# Substitutions in a helical minibinder against ribosome-recycling factor

The binder covered a patch of ribosome-recycling factor where strands and a short helix met loops rich in tyrosine. This surface offered aromatic rings and proline for nonpolar contact, with aspartate, asparagine, serine and exposed backbone as polar partners.

Target sequence: METDNLIKETQGKMDGAIKALETQLSGIRTGKASPALVDNIQVQYYGAPTRIRDLANISTPEPRLLVVSPYDPSILSEIERAILGANIGVTPVNDGRVVRIPIPELSEERRKEMTKVASRMAEDAKVSTRNVRRDANDTCRKMQKDSVISEDEREQVLEKIQKITDSTIEKIDSIYKAKEAEVMGE

Starting minibinder, 92 residues: SRADKLFNQLKKITEELSKAAHKVLQEAQKAEGKSEEELKKIAKAKKDLIKAFKENIKDMKEALKEEKDPEQRKQLKGMIRFAKFILKALKQ

In the starting model, the binder's first helix lay along the loops, with Ser18 against target Asp72, Lys19 against target Pro73, and His22 and Leu25 at target Tyr46. On its third helix, Lys74 and Gln75 met the target strand bearing Asn57 and Ile58, while Met79, Phe82, Phe85 and Ile86 covered the region around target Tyr45 and Tyr71.

All structures and binding outcomes described here were computed, not measured. Each candidate was built from the running best and compared with it, beginning with the starting design.

## The surface around target Tyr45 and Tyr71

The candidate carrying binder Phe82 to Gly was predicted to associate less readily than the running best. The phenylalanine ring had rested against target Tyr45, Tyr71 and Asp72, and the variant could not be placed reliably on the target. Glycine removes the side chain and tends to loosen a helix, either of which may have contributed.

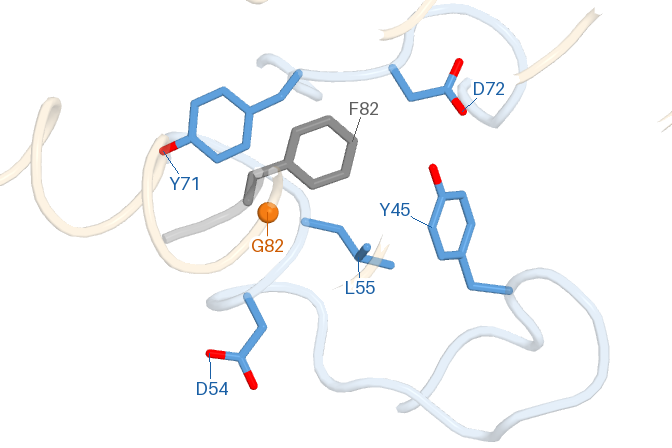
Binder Phe82 to Gly is shown with target Tyr45, Tyr71 and Asp72, with the old side chain gray, the new residue orange and target residues blue. In every panel, a dashed line is a polar contact in that particular model; a bond that most other predictions lack is treated as absent in the text.

Introducing binder Phe82 to Tyr gave no appreciable shift in predicted binding. Tyrosine kept the contacts with target Tyr45, Tyr71 and Asp72, reached target Leu55 and hydrogen-bonded to Tyr45. The new bond may only have repaid the cost of taking a hydroxyl out of water, and the substitution was not kept.

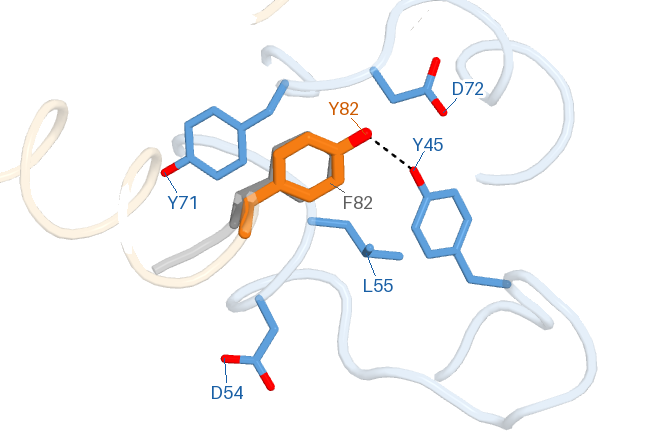
Binder Phe82 to Tyr is shown among target Tyr45, Leu55, Tyr71 and Asp72.

Glu15 to Lys, on the binder's first helix, made predicted binding weaker. The glutamate had only grazed target Tyr71, and the variant had no dependable bound arrangement. So slight a contact did not explain the loss, although reversing the charge could have disturbed the electrostatics of a binder already rich in lysine.

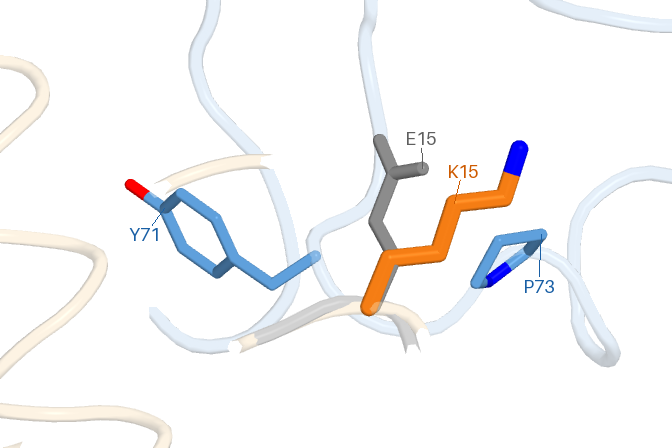
Binder Glu15 to Lys is overlaid on the earlier design's pose, near target Tyr71 and Pro73.

With Ile86 to Phe on its third helix, the binder was expected to associate less readily than the running best. Isoleucine had lain against target Tyr45, whereas the variant's position was uncertain. A neighboring tyrosine does not guarantee a useful aromatic pairing, and the longer, rigid side chain may not have fitted.

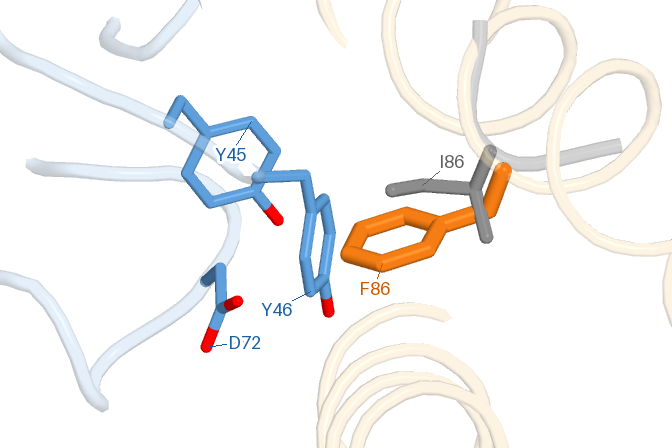
Binder Ile86 to Phe is superimposed on the earlier design's pose, beside target Tyr45, Tyr46 and Asp72.

Changing binder Met79 to Val brought a decline in computed binding. Methionine had touched target Tyr71, and no trustworthy complex emerged with valine. Being shorter and branched close to the backbone, valine may have failed to reach the ring, and it is also less suited to a helix.

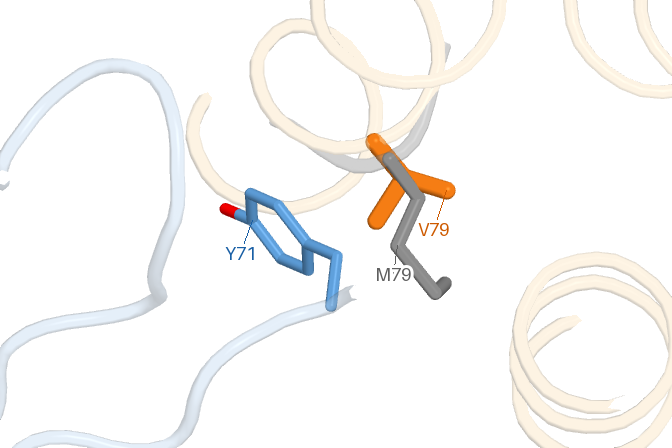
Binder Met79 to Val is shown next to target Tyr71.

## The target's Asn57 strand and the neighboring loops

Binder Gln75 to Met left predicted binding about the same. Glutamine had leaned on target Asn57 without a hydrogen bond, so a nonpolar side chain of similar length might have served equally well. That reading remained doubtful because the variant's placement was unreliable, and the starting design stayed the running best.

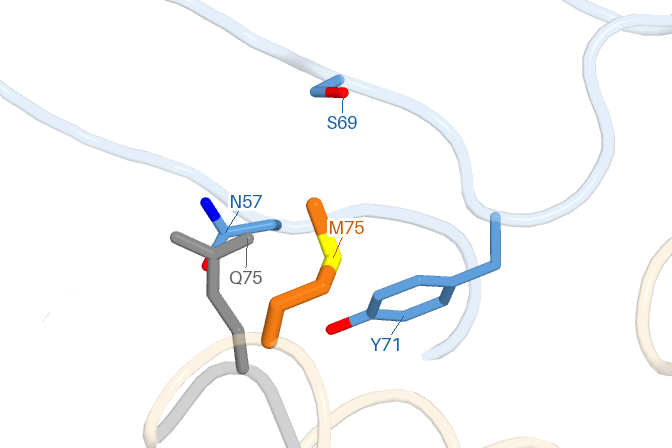
Binder Gln75 to Met is shown with target Asn57, Ser69 and Tyr71.

The candidate with binder Ser18 to Ala was predicted to associate more readily and became the running best. Both residues sat against target Asp72, so the contacts alone did not account for the gain. Alanine favors a helix more than serine does and has no hydroxyl to desolvate, which may have suited this close approach of the first helix.

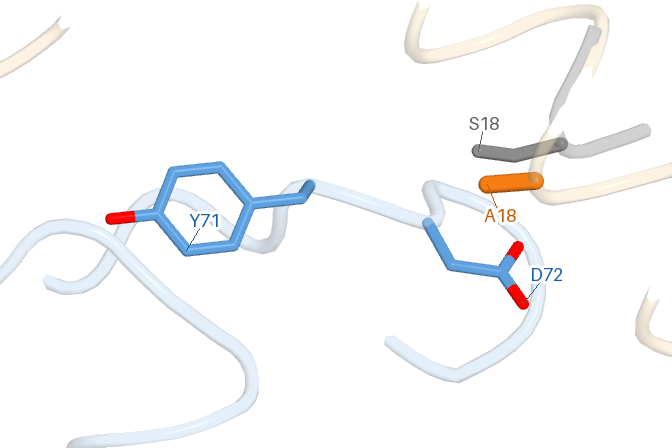
Binder Ser18 to Ala is shown facing target Tyr71 and Asp72.

Introducing binder Leu25 to Met, Glu71 to Asp and Gly78 to Leu together produced a large decline in predicted binding. Leu25 had contacted target Tyr46, Glu71 had brushed target Asn57 and Ser59, and Gly78 had lightly touched target Tyr71. The variant could not be positioned with confidence. Crowding by leucine in place of glycine was plausible, but the effects of the substitutions could not be separated.

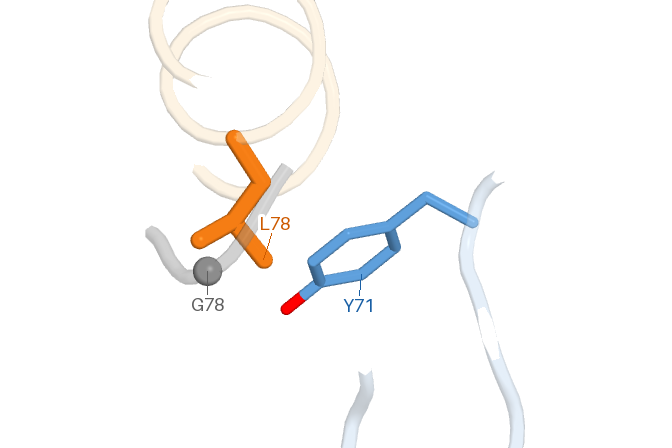
Binder Gly78 to Leu is shown beside target Tyr71.

Binder Lys74 to Gly made modelled binding weaker. Lysine had hydrogen-bonded to the backbone of target Ile58, whereas glycine held no persistent contact, and binder Glu15 also lost its contact with target Pro73. A long side chain ending in a hydrogen-bond donor probably suited this exposed backbone, though glycine may also have destabilized the third helix.

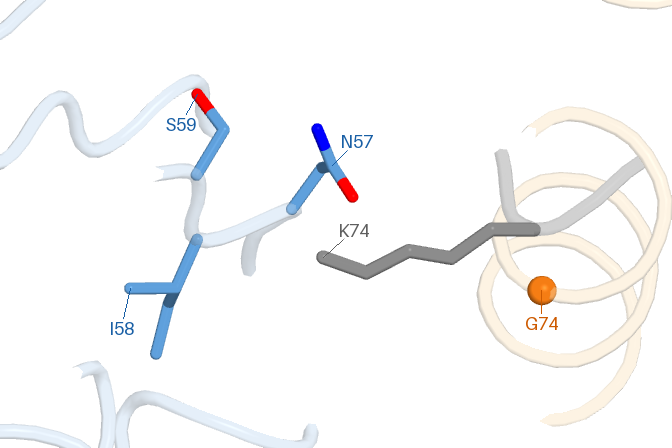
Binder Lys74 to Gly is shown alongside target Asn57, Ile58 and Ser59.

The variant bearing binder His22 to Lys was predicted to associate less readily than the running best. In the Ala18 design, histidine had touched target Tyr45 and hydrogen-bonded to target Ser74. Lysine kept a bond to Ser74 and exchanged the Tyr45 contact for contact with target Tyr46, including a backbone hydrogen bond. The new interactions apparently did not make up for replacing a compact ring with a flexible, charged chain.

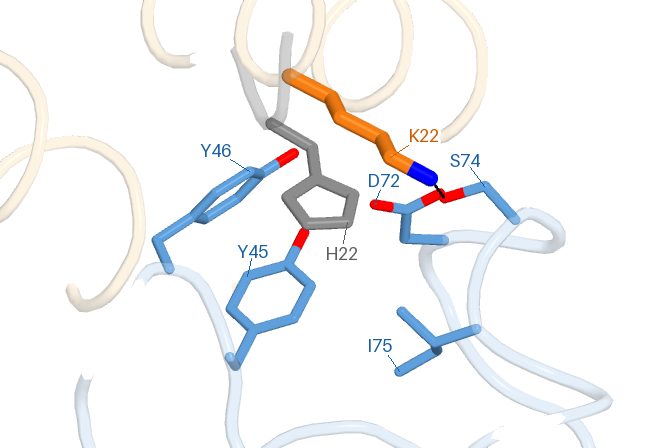
Binder His22 to Lys is shown with target Tyr45, Tyr46 and Ser74.

## The middle of the binder's third helix

Converting binder Gly78 to Tyr caused a steep decline in predicted binding. Glycine had made only glancing contact with target Tyr71, and the variant's bound position was unresolved. Together with the earlier candidate containing Leu78, this suggested that the helix passed too close to the target here to accept a bulky side chain.

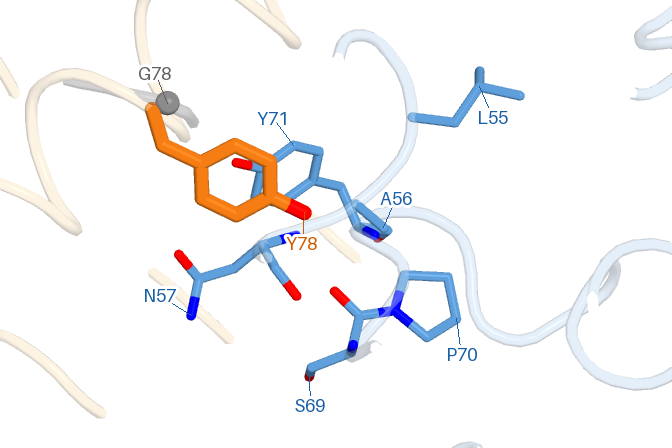
Binder Gly78 to Tyr is laid onto the earlier design's pose, among target Leu55, Asn57, Ser69 and Tyr71.

Binder Phe82 to Trp made predicted binding much weaker. In the running best, phenylalanine had nestled among target Tyr45, Leu55 and Tyr71, but the tryptophan variant yielded no reliable complex. Since tyrosine had been tolerated, the wider fused ring probably exceeded the available space.

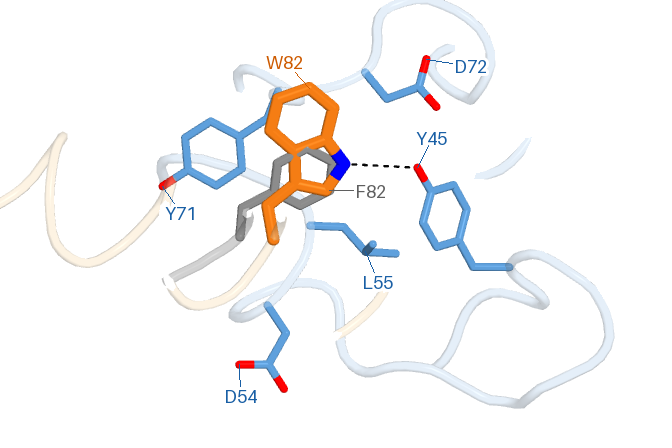
Binder Phe82 to Trp is shown among target Tyr45, Leu55 and Tyr71.

With Phe85 to Ile, the binder was predicted to associate more readily, and this substitution joined Ala18 in the running best. Phenylalanine had contacted target Tyr45, Tyr46 and Thr50, while isoleucine met target Tyr45 and Asp54. Elsewhere, binder Arg81 gained a salt bridge with Asp54 and binder Glu15 lost contact with target Pro73. The smaller hydrophobic side chain may have let the helix settle toward Asp54 while still covering Tyr45.

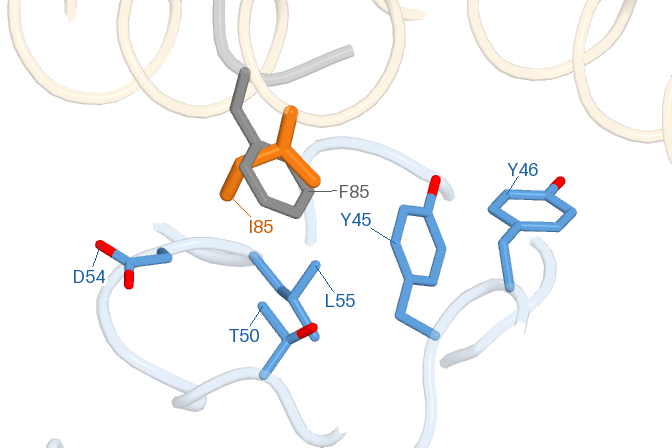
Binder Phe85 to Ile is shown with target Tyr45, Tyr46, Thr50 and Asp54.

## The binder's second helix and the flanks of the interface

Introducing Glu66 to Lys on the binder's second helix gave essentially no shift in computed binding, and the candidate was set aside. Neither residue made lasting contact with the target, consistent with a position outside the interface where charge mattered little.

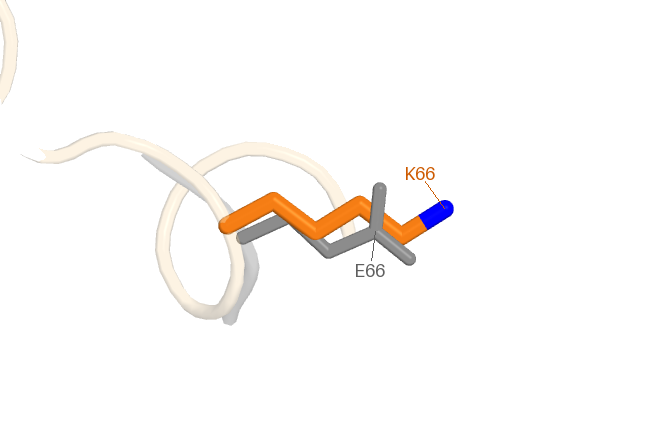
Binder Glu66 to Lys is shown with no target residue close enough to be drawn.

Binder His22 to Leu weakened predicted binding. In this running best, histidine had hydrogen-bonded to target Tyr46 and touched target Ser74. Leucine lay against Tyr46 and made a backbone hydrogen bond with it, but no longer reached Ser74. Binder Glu15 regained target Pro73, while binder Phe82 lost target Asp72 and binder Ile85 lost target Tyr45, suggesting a shift in how the binder sat. As with lysine, the result pointed to a preference for histidine's polar ring between these loops.

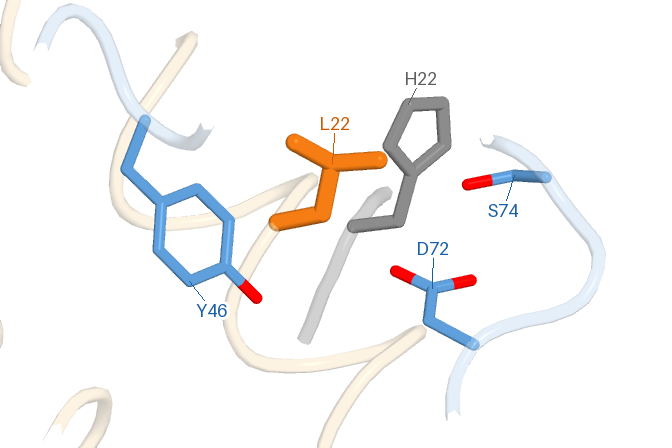
Binder His22 to Leu is shown near target Tyr46, Asp72 and Ser74.

The candidate combining binder Leu25 to Tyr, Lys74 to Tyr and Ile85 to Ala was expected to associate far less readily than the running best. Leu25 had rested on target Tyr46, Lys74 had hydrogen-bonded to target Asn57 and the Ile58 backbone, and Ile85 had met target Tyr45 and Asp54. The new contacts could not be established. Added bulk, loss of the lysine's bonds and reduced cover of Tyr45 were all possible causes, and none could be singled out.

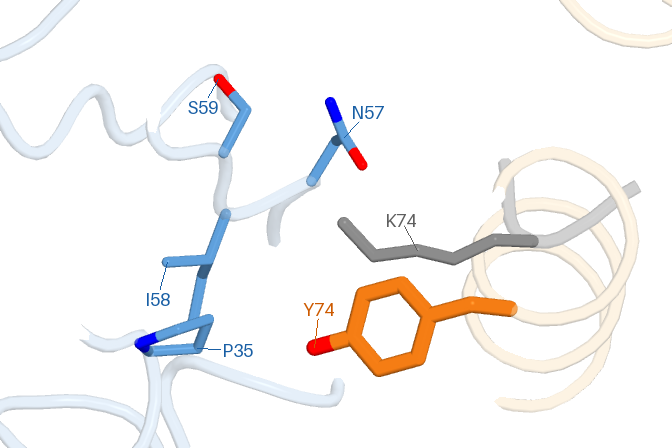
Binder Lys74 to Tyr is shown with target Pro35, Asn57, Ile58 and Ser59.

## The target loop from Tyr71 to Pro73

Introducing binder Thr14 to His, Glu66 to Lys and Phe82 to Asn gave a large improvement in predicted binding, and all three were carried into the running best. Threonine had made no stable contact, whereas His14 reached target Tyr71. Lys66 remained away from the target. Phe82 had contacted target Tyr45, Leu55, Tyr71 and Asp72, while Asn82 hydrogen-bonded to Tyr45 and stayed against Tyr71. Binder Glu15 also regained target Pro73, and binder His22 lost its hydrogen bond to target Tyr46.

Histidine may have supplied a new ring partner for Tyr71 while the compact amide offered Tyr45 a polar one. Glu66 to Lys had been neutral alone, which pointed toward the other two substitutions, but neither was tested separately. The bond to Tyr45 was not a sufficient explanation, since binder Tyr82 had also formed one without a predicted gain.

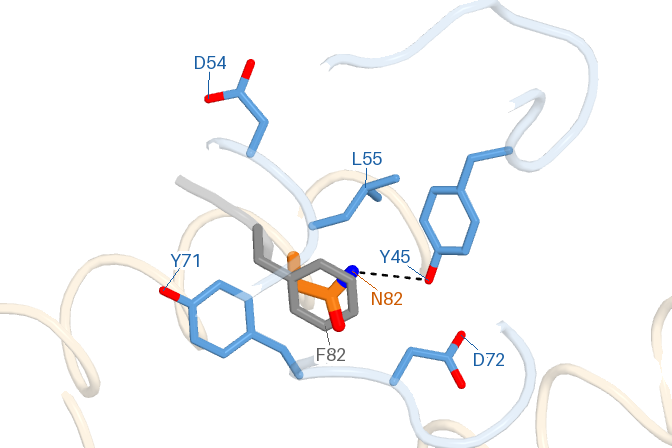
Binder Phe82 to Asn is shown among target Tyr45, Leu55, Tyr71 and Asp72.

Binder Glu15 to Gln made no real difference to predicted binding and was not adopted. Both side chains lay against target Pro73, suggesting that this contact depended on their similar shape more than on a negative charge. The longer, positively charged lysine had fared worse here, although in a different background.

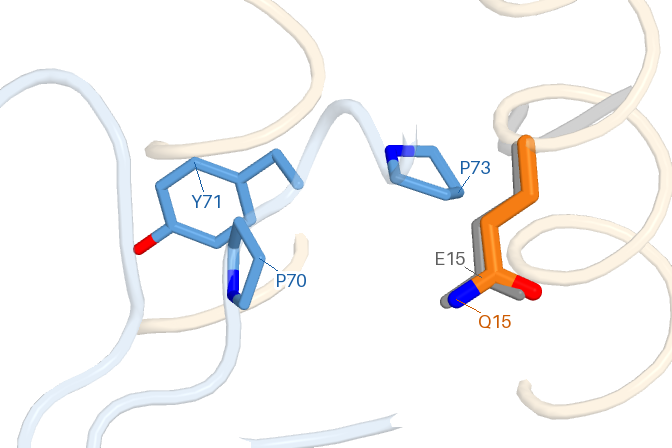
Binder Glu15 to Gln is shown beside target Pro70, Tyr71 and Pro73.

## The interface as a whole

The best design overall carried Thr14 to His, Ser18 to Ala, Glu66 to Lys, Phe82 to Asn and Phe85 to Ile. It was predicted to bind far better than the starting design, and its interface was modelled with confidence.

Final sequence: SRADKLFNQLKKIHEELAKAAHKVLQEAQKAEGKSEEELKKIAKAKKDLIKAFKENIKDMKEALKKEKDPEQRKQLKGMIRNAKIILKALKQ

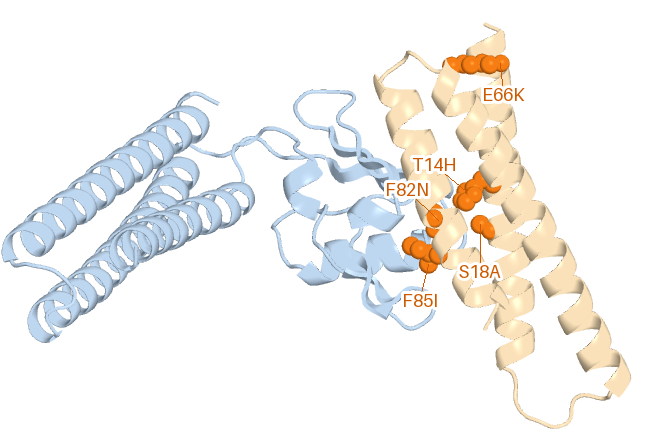
The whole final complex is shown with the target pale blue, the binder pale orange and the side chains that differ from the start as orange spheres.

Around target Tyr45 and Tyr71, the predictions favored side chains of moderate size. Binder His14, Met79 and Asn82 gathered around Tyr71, while Asn82 hydrogen-bonded to Tyr45 and binder Ile85 gave it hydrophobic cover. Support for His14 and Asn82 came only in combination, and the salt bridge from binder Arg81 was not among the final contacts.

Along the loops, the predictions favored a small alanine at binder position 18 against target Asp72, histidine at 22 beside target Ser74, and glutamate or glutamine at 15 against target Pro73, which binder Lys19 also touched. Binder Leu25 and Ala89 gave target Tyr46 nonpolar partners. At the strand, the long donor side chain of binder Lys74 bonded to target Asn57 and the Ile58 backbone, with binder Glu71 and Gln75 also meeting Asn57.

The predictions disfavored bulk at binder position 78 and tryptophan at 82 most sharply, along with the combination of tyrosines at 25 and 74 and alanine at 85. They also argued against phenylalanine at 86, valine at 79, lysine at 15, lysine or leucine at 22, and glycine at 74 or 82. Although this target surface was rich in tyrosine, the models preferred a close fit with well-placed polar groups to larger aromatic side chains.